Designing a minibinder for a WYL domain-containing protein

A tryptophan on a beta strand is the landmark of this site on the WYL domain-containing protein from Chitinimonas taiwanensis. All structures and binding outcomes here are computed predictions, and none comes from an experiment.

Target: MPRIDVRRIALFGRYLEFDQVLQRITYREVWVLGVKITRCWHYDQVKELVYPKNIDRLEWIVFLFHDGKMLKLEARNFFISEVLELANEYMPNAPSRQVRSAIEVYQYDED

Starting binder: VFDSDLNDREFEELDRSFREALRQAMAAMAKAGPGGRRVLAAMVRQDMRKYRRIARRYERRKRRQ

Backbone model:
Amino acid sequence: MPRIDVRRIALFGRYLEFDQVLQRITYREVWVLGVKITRCWHYDQVKELVYPKNIDRLEWIVFLFHDGKMLKLEARNFFISEVLELANEYMPNAPSRQVRSAIEVYQYDED
Amino acid sequence: VFDSDLNDREFEELDRSFREALRQAMAAMAKAGPGGRRVLAAMVRQDMRKYRRIARRYERRKRRQ
């Protein structure tokens, strides 16, 4: 259960927000000229969280959506352990799957 | 981040932001010396490639609707 209604991570020109009231993830990035792109998803659109089996070396996390699209976050842009902690706090009902490599993310996307 | 299918609202916001950034870059290039113009042009080309890719996917999806 989140202690705060809205939680944000902003690092390296990237922004990730979890909103408990709207049940929504917001992702934003800023390009070299200052162009901003914003993506939003309701928590119900998240089919699965996918991340490496070795949680001591979390280099990436994928939010896999029911339509087969994904949001991939990498350690060069985010502290992935913090993203996972927030995802577990704000989206406690989202299923998760741990894999050995990023290729395995796609193994069962045809359900 | 890399699956770029935007809905209508998301694309409108991107398009607005890109047009403003391009306008500002063009104004800056008008005032820059040759080195500065070259750097700004490279930045414009980089962001234009990203924008075009997203816009093409958006337009293709809209035509299928």
């Amino acid at each position: 259960m989140p202690r705060i209604d809205v939680r944000r991570i902003a690092l390296f020109g990237r922004y990730l927000e979890f909103d408990q009231v709207l049940q929504r993830i917001t992702y934003r990035e800023v390009w070299v000229l200052g162009v901003k792109i914003t993506r939003c998803w309701h928590y119900d659109q998240v089919k699965e969280l996918v991340y490496p089996k070795n949680i001591d070396r979390l280099e990436w996390i994928v939010f896999l959506f029911h339509d087969g699209k994904m949001l991939k976050l990498e350690a060069r842009n985010f502290f992935i352990s913090e993203v996972l902690e927030l995802a577990n706090e704000y989206m406690p009902n989202a299923p998760s799957r741990q894999v050995r490599s990023a290729i395995e993310v796609y193994q069962y996307d045809e359900d | 981040v890399f699956d770029s299918d935007l809905n209508d609202r998301e694309f409108e916001e991107l398009d607005r932001s890109f047009r403003e950034a391009l306008r500002q870059a063009m104004a800056a290039m008008a005032k820059a010396g040759p080195g500065g113009r070259r750097v700004l042009a490279a930045m414009v080309r980089q962001d234009m490639r990203k924008y075009r890719r997203i816009a093409r996917r958006y337009e293709r999806r809209k035509r299928r609707q």

At the start, the binder's helix 2 covers that tryptophan, target W31, and the adjacent loop residues V32 and L33. Helix 1 lies along target L33 and V35 to I37, while the binder's N-terminal loop meets target R39 and K69. Each mutant is built on the best binder so far, the incumbent.

1. Q: Does V1Y+S4F make the binder bind better? A: No, predicted binding stays about the same. In the binder's loop, Y1 forms a backbone hydrogen bond with target K72 and F4 rests on target I37, where the old residues only grazed the surface. These contacts bring no clear gain, so the starting design stays.

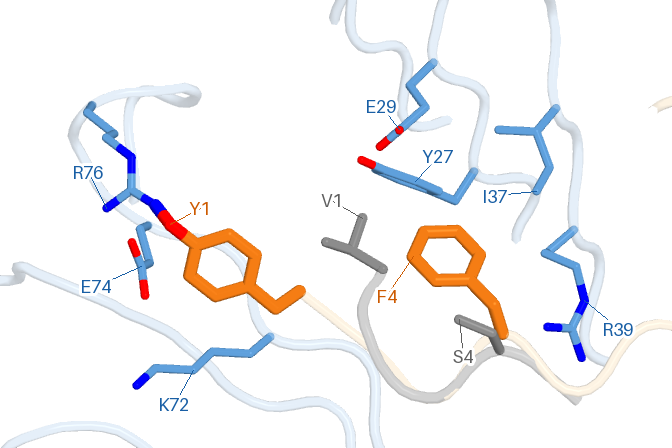
V1Y+S4F near target I37, R39 and K72, with old side chains gray, new ones orange and target residues blue. Here and below, any dashes link polar atoms that lie close in one sampled model; some don't hold up in repeat predictions, and the text doesn't count them.

2. Q: What is the impact of E10K+S17E? A: Predicted binding strength decreases, and the mutant cannot be placed reliably. In helix 1, E10 had a salt bridge with target R39, and S17 a hydrogen bond to the target's K36 backbone. Lysine facing arginine may be repelled, though either mutation could be responsible.

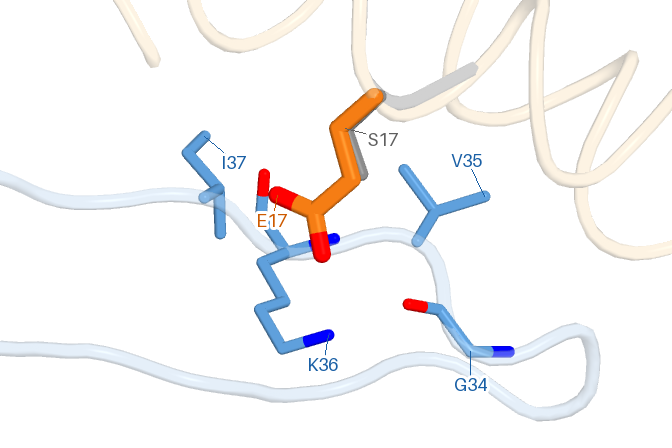
S17E overlaid on the incumbent's pose, beside target V35, K36 and I37.

3. Q: How does L14F+K50E stack up against the incumbent? A: Far behind it in predicted binding, with no dependable pose. L14 in helix 1 had rested on target I37, and K50 in helix 2 on target W31. Phenylalanine may crowd the strand, or glutamate may suit the tryptophan ring less than lysine does.

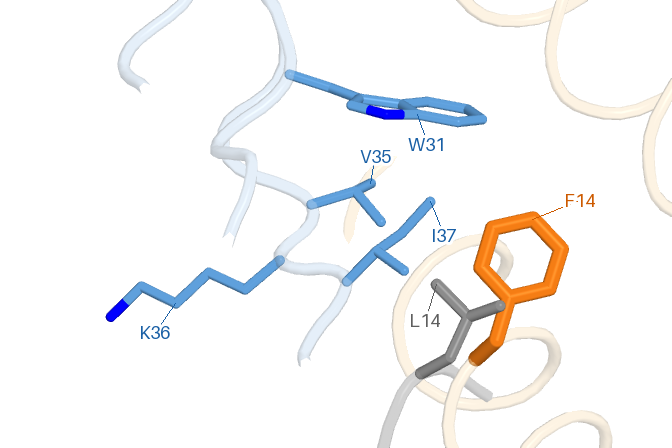
L14F beside target W31, V35 and I37.

4. Q: Does S4N+M43F improve binding? A: No, modelled binding hardly changes. In the binder's loop, N4 picks up contact with target K69 as D5 loses it. In helix 2, F43 covers target V32 and L33 as methionine did, suggesting that either hydrophobic side chain serves. Neither mutation is kept.

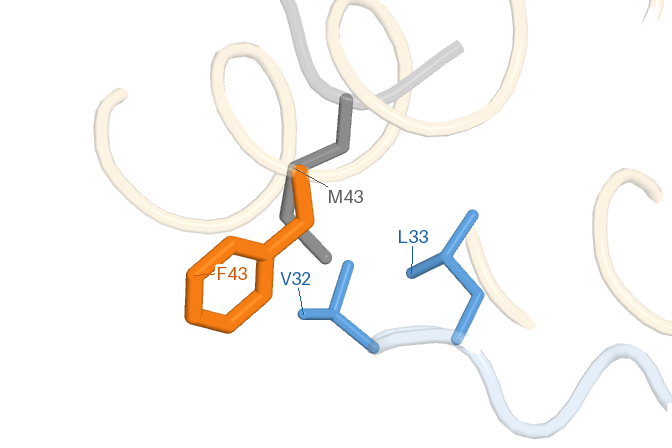
M43F beside target V32 and L33.

5. Q: What does L14K+S17K do to binding strength? A: It is predicted to decrease, and no clear binding mode emerges. These helix 1 positions had met target I37 and the K36 backbone. Long, charged lysines probably fit poorly against this partly hydrophobic strand, which already carries a lysine.

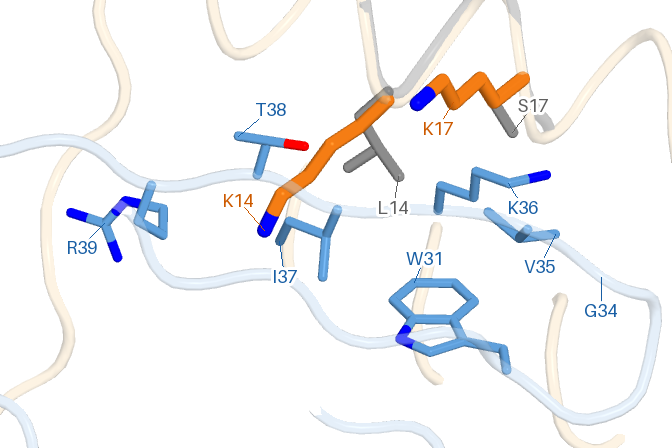
L14K+S17K overlaid on the incumbent's pose, near target W31, K36 and I37.

6. Q: Where does F18E+M43F stand against the incumbent? A: Far behind it in computed binding, with its placement uncertain. Binder F18, in helix 1, had covered target V35, and M43 the target's V32 and L33. Since M43F is tolerated in mutant 4, the likelier cause is F18E, which puts a charge on a hydrophobic contact.

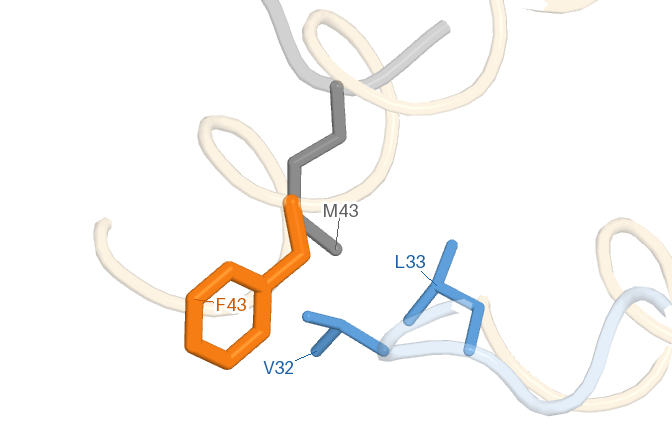
M43F, one of the two mutations, with target V32 and L33.

7. Q: Does N7D+R61F strengthen binding? A: Yes, predicted binding goes up, and this mutant becomes the incumbent. Neither old residue had a steady target contact, and F61 in helix 2 still has none. Binder D7, in the loop, and E10 now form salt bridges with target K69, while binder S4 hydrogen-bonds to target R39. An extra acid plausibly suits this basic patch, though neither mutation is tested alone.

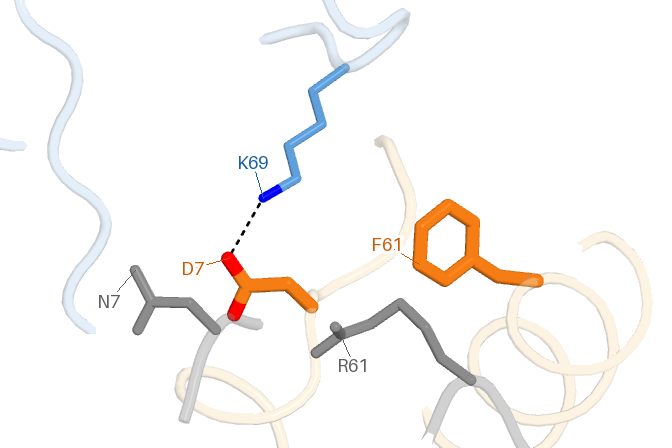
N7D+R61F, shown with target K69.

8. Q: How does F2L affect binding strength? A: Modelled strength decreases. In the binder's loop, F2 had no lasting contact, whereas L2 reaches target Y27, R39 and W41, and V1 pairs with the target's K72 backbone. However, binder D7 loses its salt bridge to target K69, so the rearrangement may cost more than it gains.

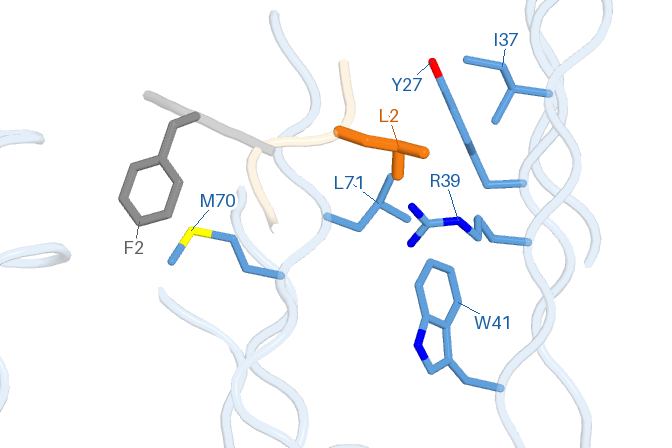
F2L near target Y27, R39 and W41, with the old binder overlaid on the new pose.

9. Q: How does D47N+Y51H compare with the incumbent? A: Roughly level in predicted binding, and it is not kept. Both helix 2 positions still touch target W31. The hydrogen bond from position 47 moves from the target's L33 backbone to V32, and some packing on that loop disappears. Keeping the tryptophan covered may matter more than these details.

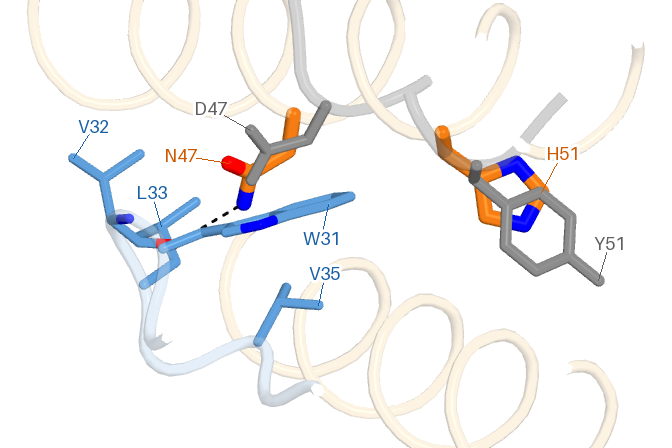
D47N+Y51H beside target W31, V32 and L33.

10. Q: Does E13A help the binder bind? A: No, binding is expected to stay about the same. E13 in helix 1 only brushed target T38, and alanine makes no steady contact, so there seems little to lose. The incumbent stands.

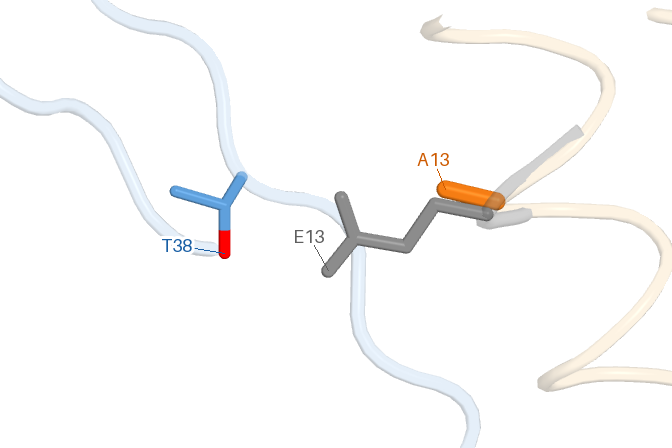
E13A beside target T38.

11. Q: What effect does S17L+V44W have? A: Predicted binding strength drops sharply. W44 in helix 2 retains the contact with target L33, but L17 cannot make serine's hydrogen bond to the target's K36 backbone. Binder F18 and A21 lose hold of target V35 and L33, and binder D5 loses its bond to target R39. Added bulk at either position may pry helix 1 away.

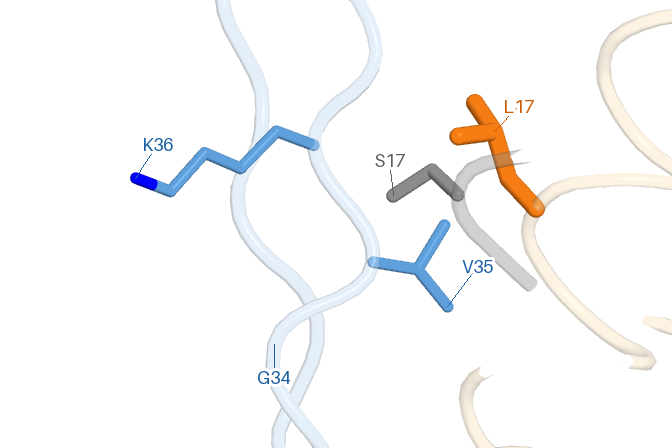
S17L beside target G34, V35 and K36.

12. Q: How does A21L+M43V fare against the incumbent? A: Behind it in modelled binding. L21 in helix 1 extends alanine's contact with target L33 to G34 and V35, while V43 keeps methionine's partners. Yet binder S17, A25 and Q46 lose contacts, perhaps because leucine acts as a wedge or valine fills its space less well.

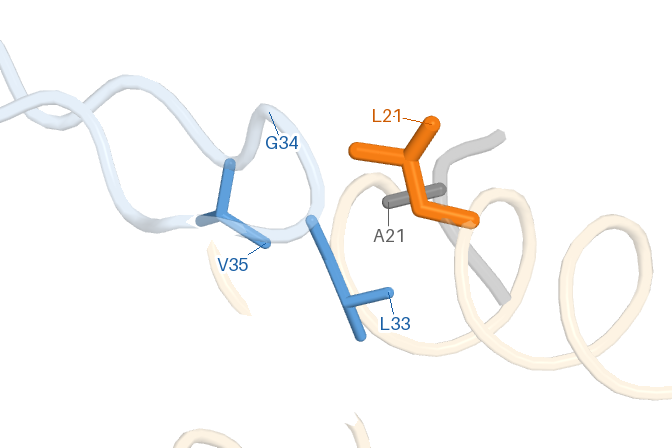
A21L beside target L33, G34 and V35.

13. Q: Does F2Y+E10R give tighter binding? A: No, it is predicted to bind worse. Binder Y2 gains contact with target W41, but R10 forfeits glutamate's salt bridges to target R39 and K69, and binder D5 and L6 also lose contacts with that arginine. As with E10K, a positive charge seems ill suited to this patch.

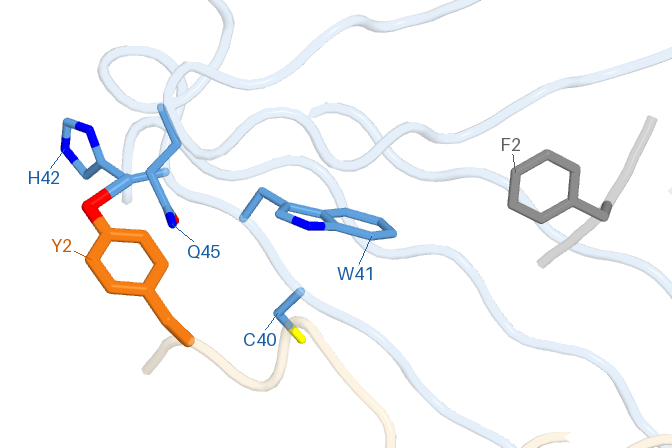
F2Y near target W41 and H42, with the old binder overlaid on the new pose.

14. Q: What is the impact of L6E+D7Y? A: Computed binding strength decreases. In the binder's loop, E6 gives up leucine's contact with target R39, and Y7 leans on target K69 without a salt bridge. The pose shifts, and binder S4, D5 and S17 lose hydrogen bonds. The missing charge pair may contribute.

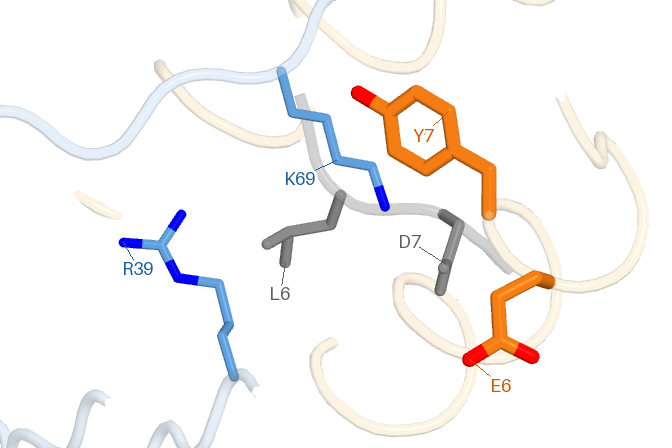
L6E+D7Y beside target R39 and K69.

15. Q: How does L6N+Q46F stack up? A: Roughly level in predicted binding, so the incumbent stays. F46 in helix 2 touches target V32 as glutamine did, while binder N6 lets go of target R39. The pose shifts and sheds the same hydrogen bonds as mutant 14, suggesting that the earlier penalty comes from losing D7 or adding E6.

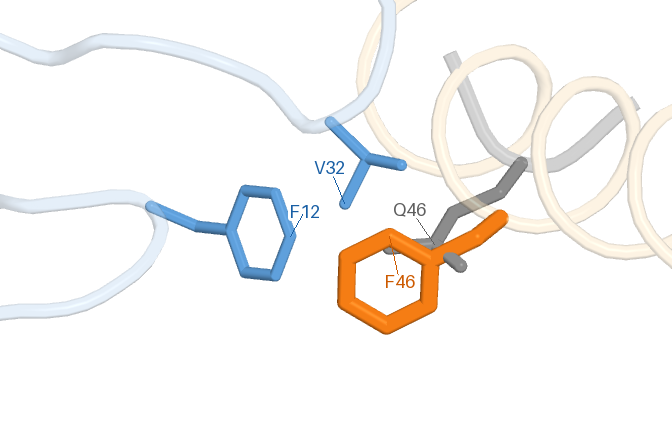
Q46F beside target F12 and V32.

16. Q: Does S4Y make the binder bind better? A: Yes, predicted binding goes up, and S4Y is carried forward. Serine had met target R39, K69 and M70. In a shifted pose, tyrosine nestles against target Y27, E29, I37 and L71 and hydrogen-bonds to E29 and W31. Binder D3 and D5 pair with the backbone of target K72 and M70. These gains apparently outweigh losing the salt bridges to target K69 and the hydrogen bond from binder S17. The hydroxyl may explain the contrast with S4F, although that mutant differs elsewhere too.

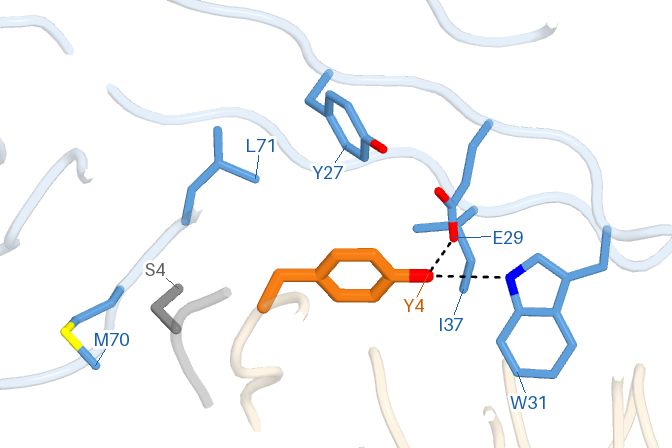
S4Y among target Y27, E29, W31, I37 and L71, with the old binder overlaid on the new pose.

17. Q: What does E10S+L14V do to binding strength? A: It is predicted to increase, and both mutations are kept. Binder S10 gives up glutamate's salt bridge to target R39, but binder D7 takes it over. V14 retains leucine's contacts with target W31 and I37, and binder R60 gains a salt bridge with target E110. Smaller side chains may let helix 1 settle better, though their contributions cannot be separated.

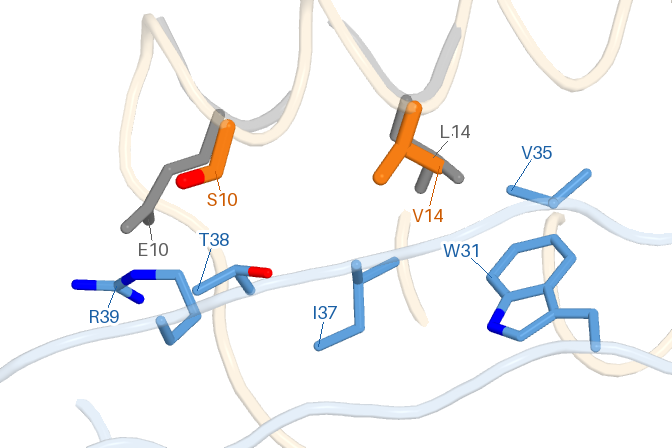
E10S+L14V near target W31, I37, T38 and R39.

The overall best design carries S4Y+N7D+E10S+L14V+R61F and is predicted to bind far better than the start, with a confidently modelled interface.

Final binder: VFDYDLDDRSFEEVDRSFREALRQAMAAMAKAGPGGRRVLAAMVRQDMRKYRRIARRYERFKRRQ

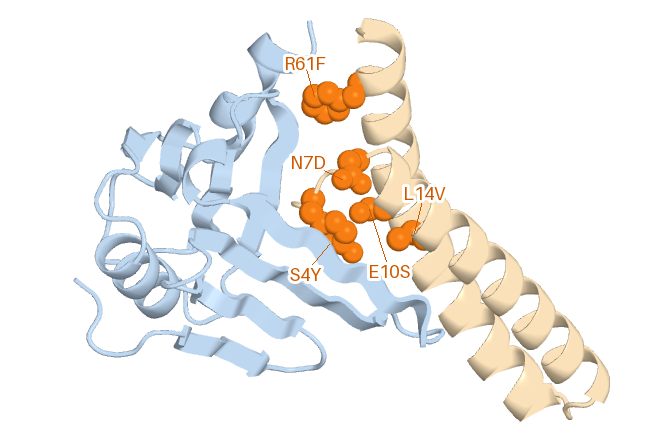
The final complex, with the target pale blue, the binder pale orange and side chains that differ from the start as orange spheres.

The predictions favor a binder that surrounds target W31 and covers the hydrophobic V32, L33, V35 and I37. On the binder, this takes nonpolar residues at 14, 18, 21, 43, 44 and 54, a ring at 51 and a hydrogen-bonding side chain at 47, with K50 pairing with target E29. In the binder's loop, tyrosine at 4 is the only gain traced to a single mutation. It is accompanied by backbone pairing at 3 and 5 and an acid at 7 facing the target's basic patch.

The predictions disfavor leucine at binder position 2. Less certainly, because the mutations come in pairs, they argue against positive charge at 10, an acid at 18, and larger side chains at 14, 17 and 21, where helix 1 runs along the target's strand.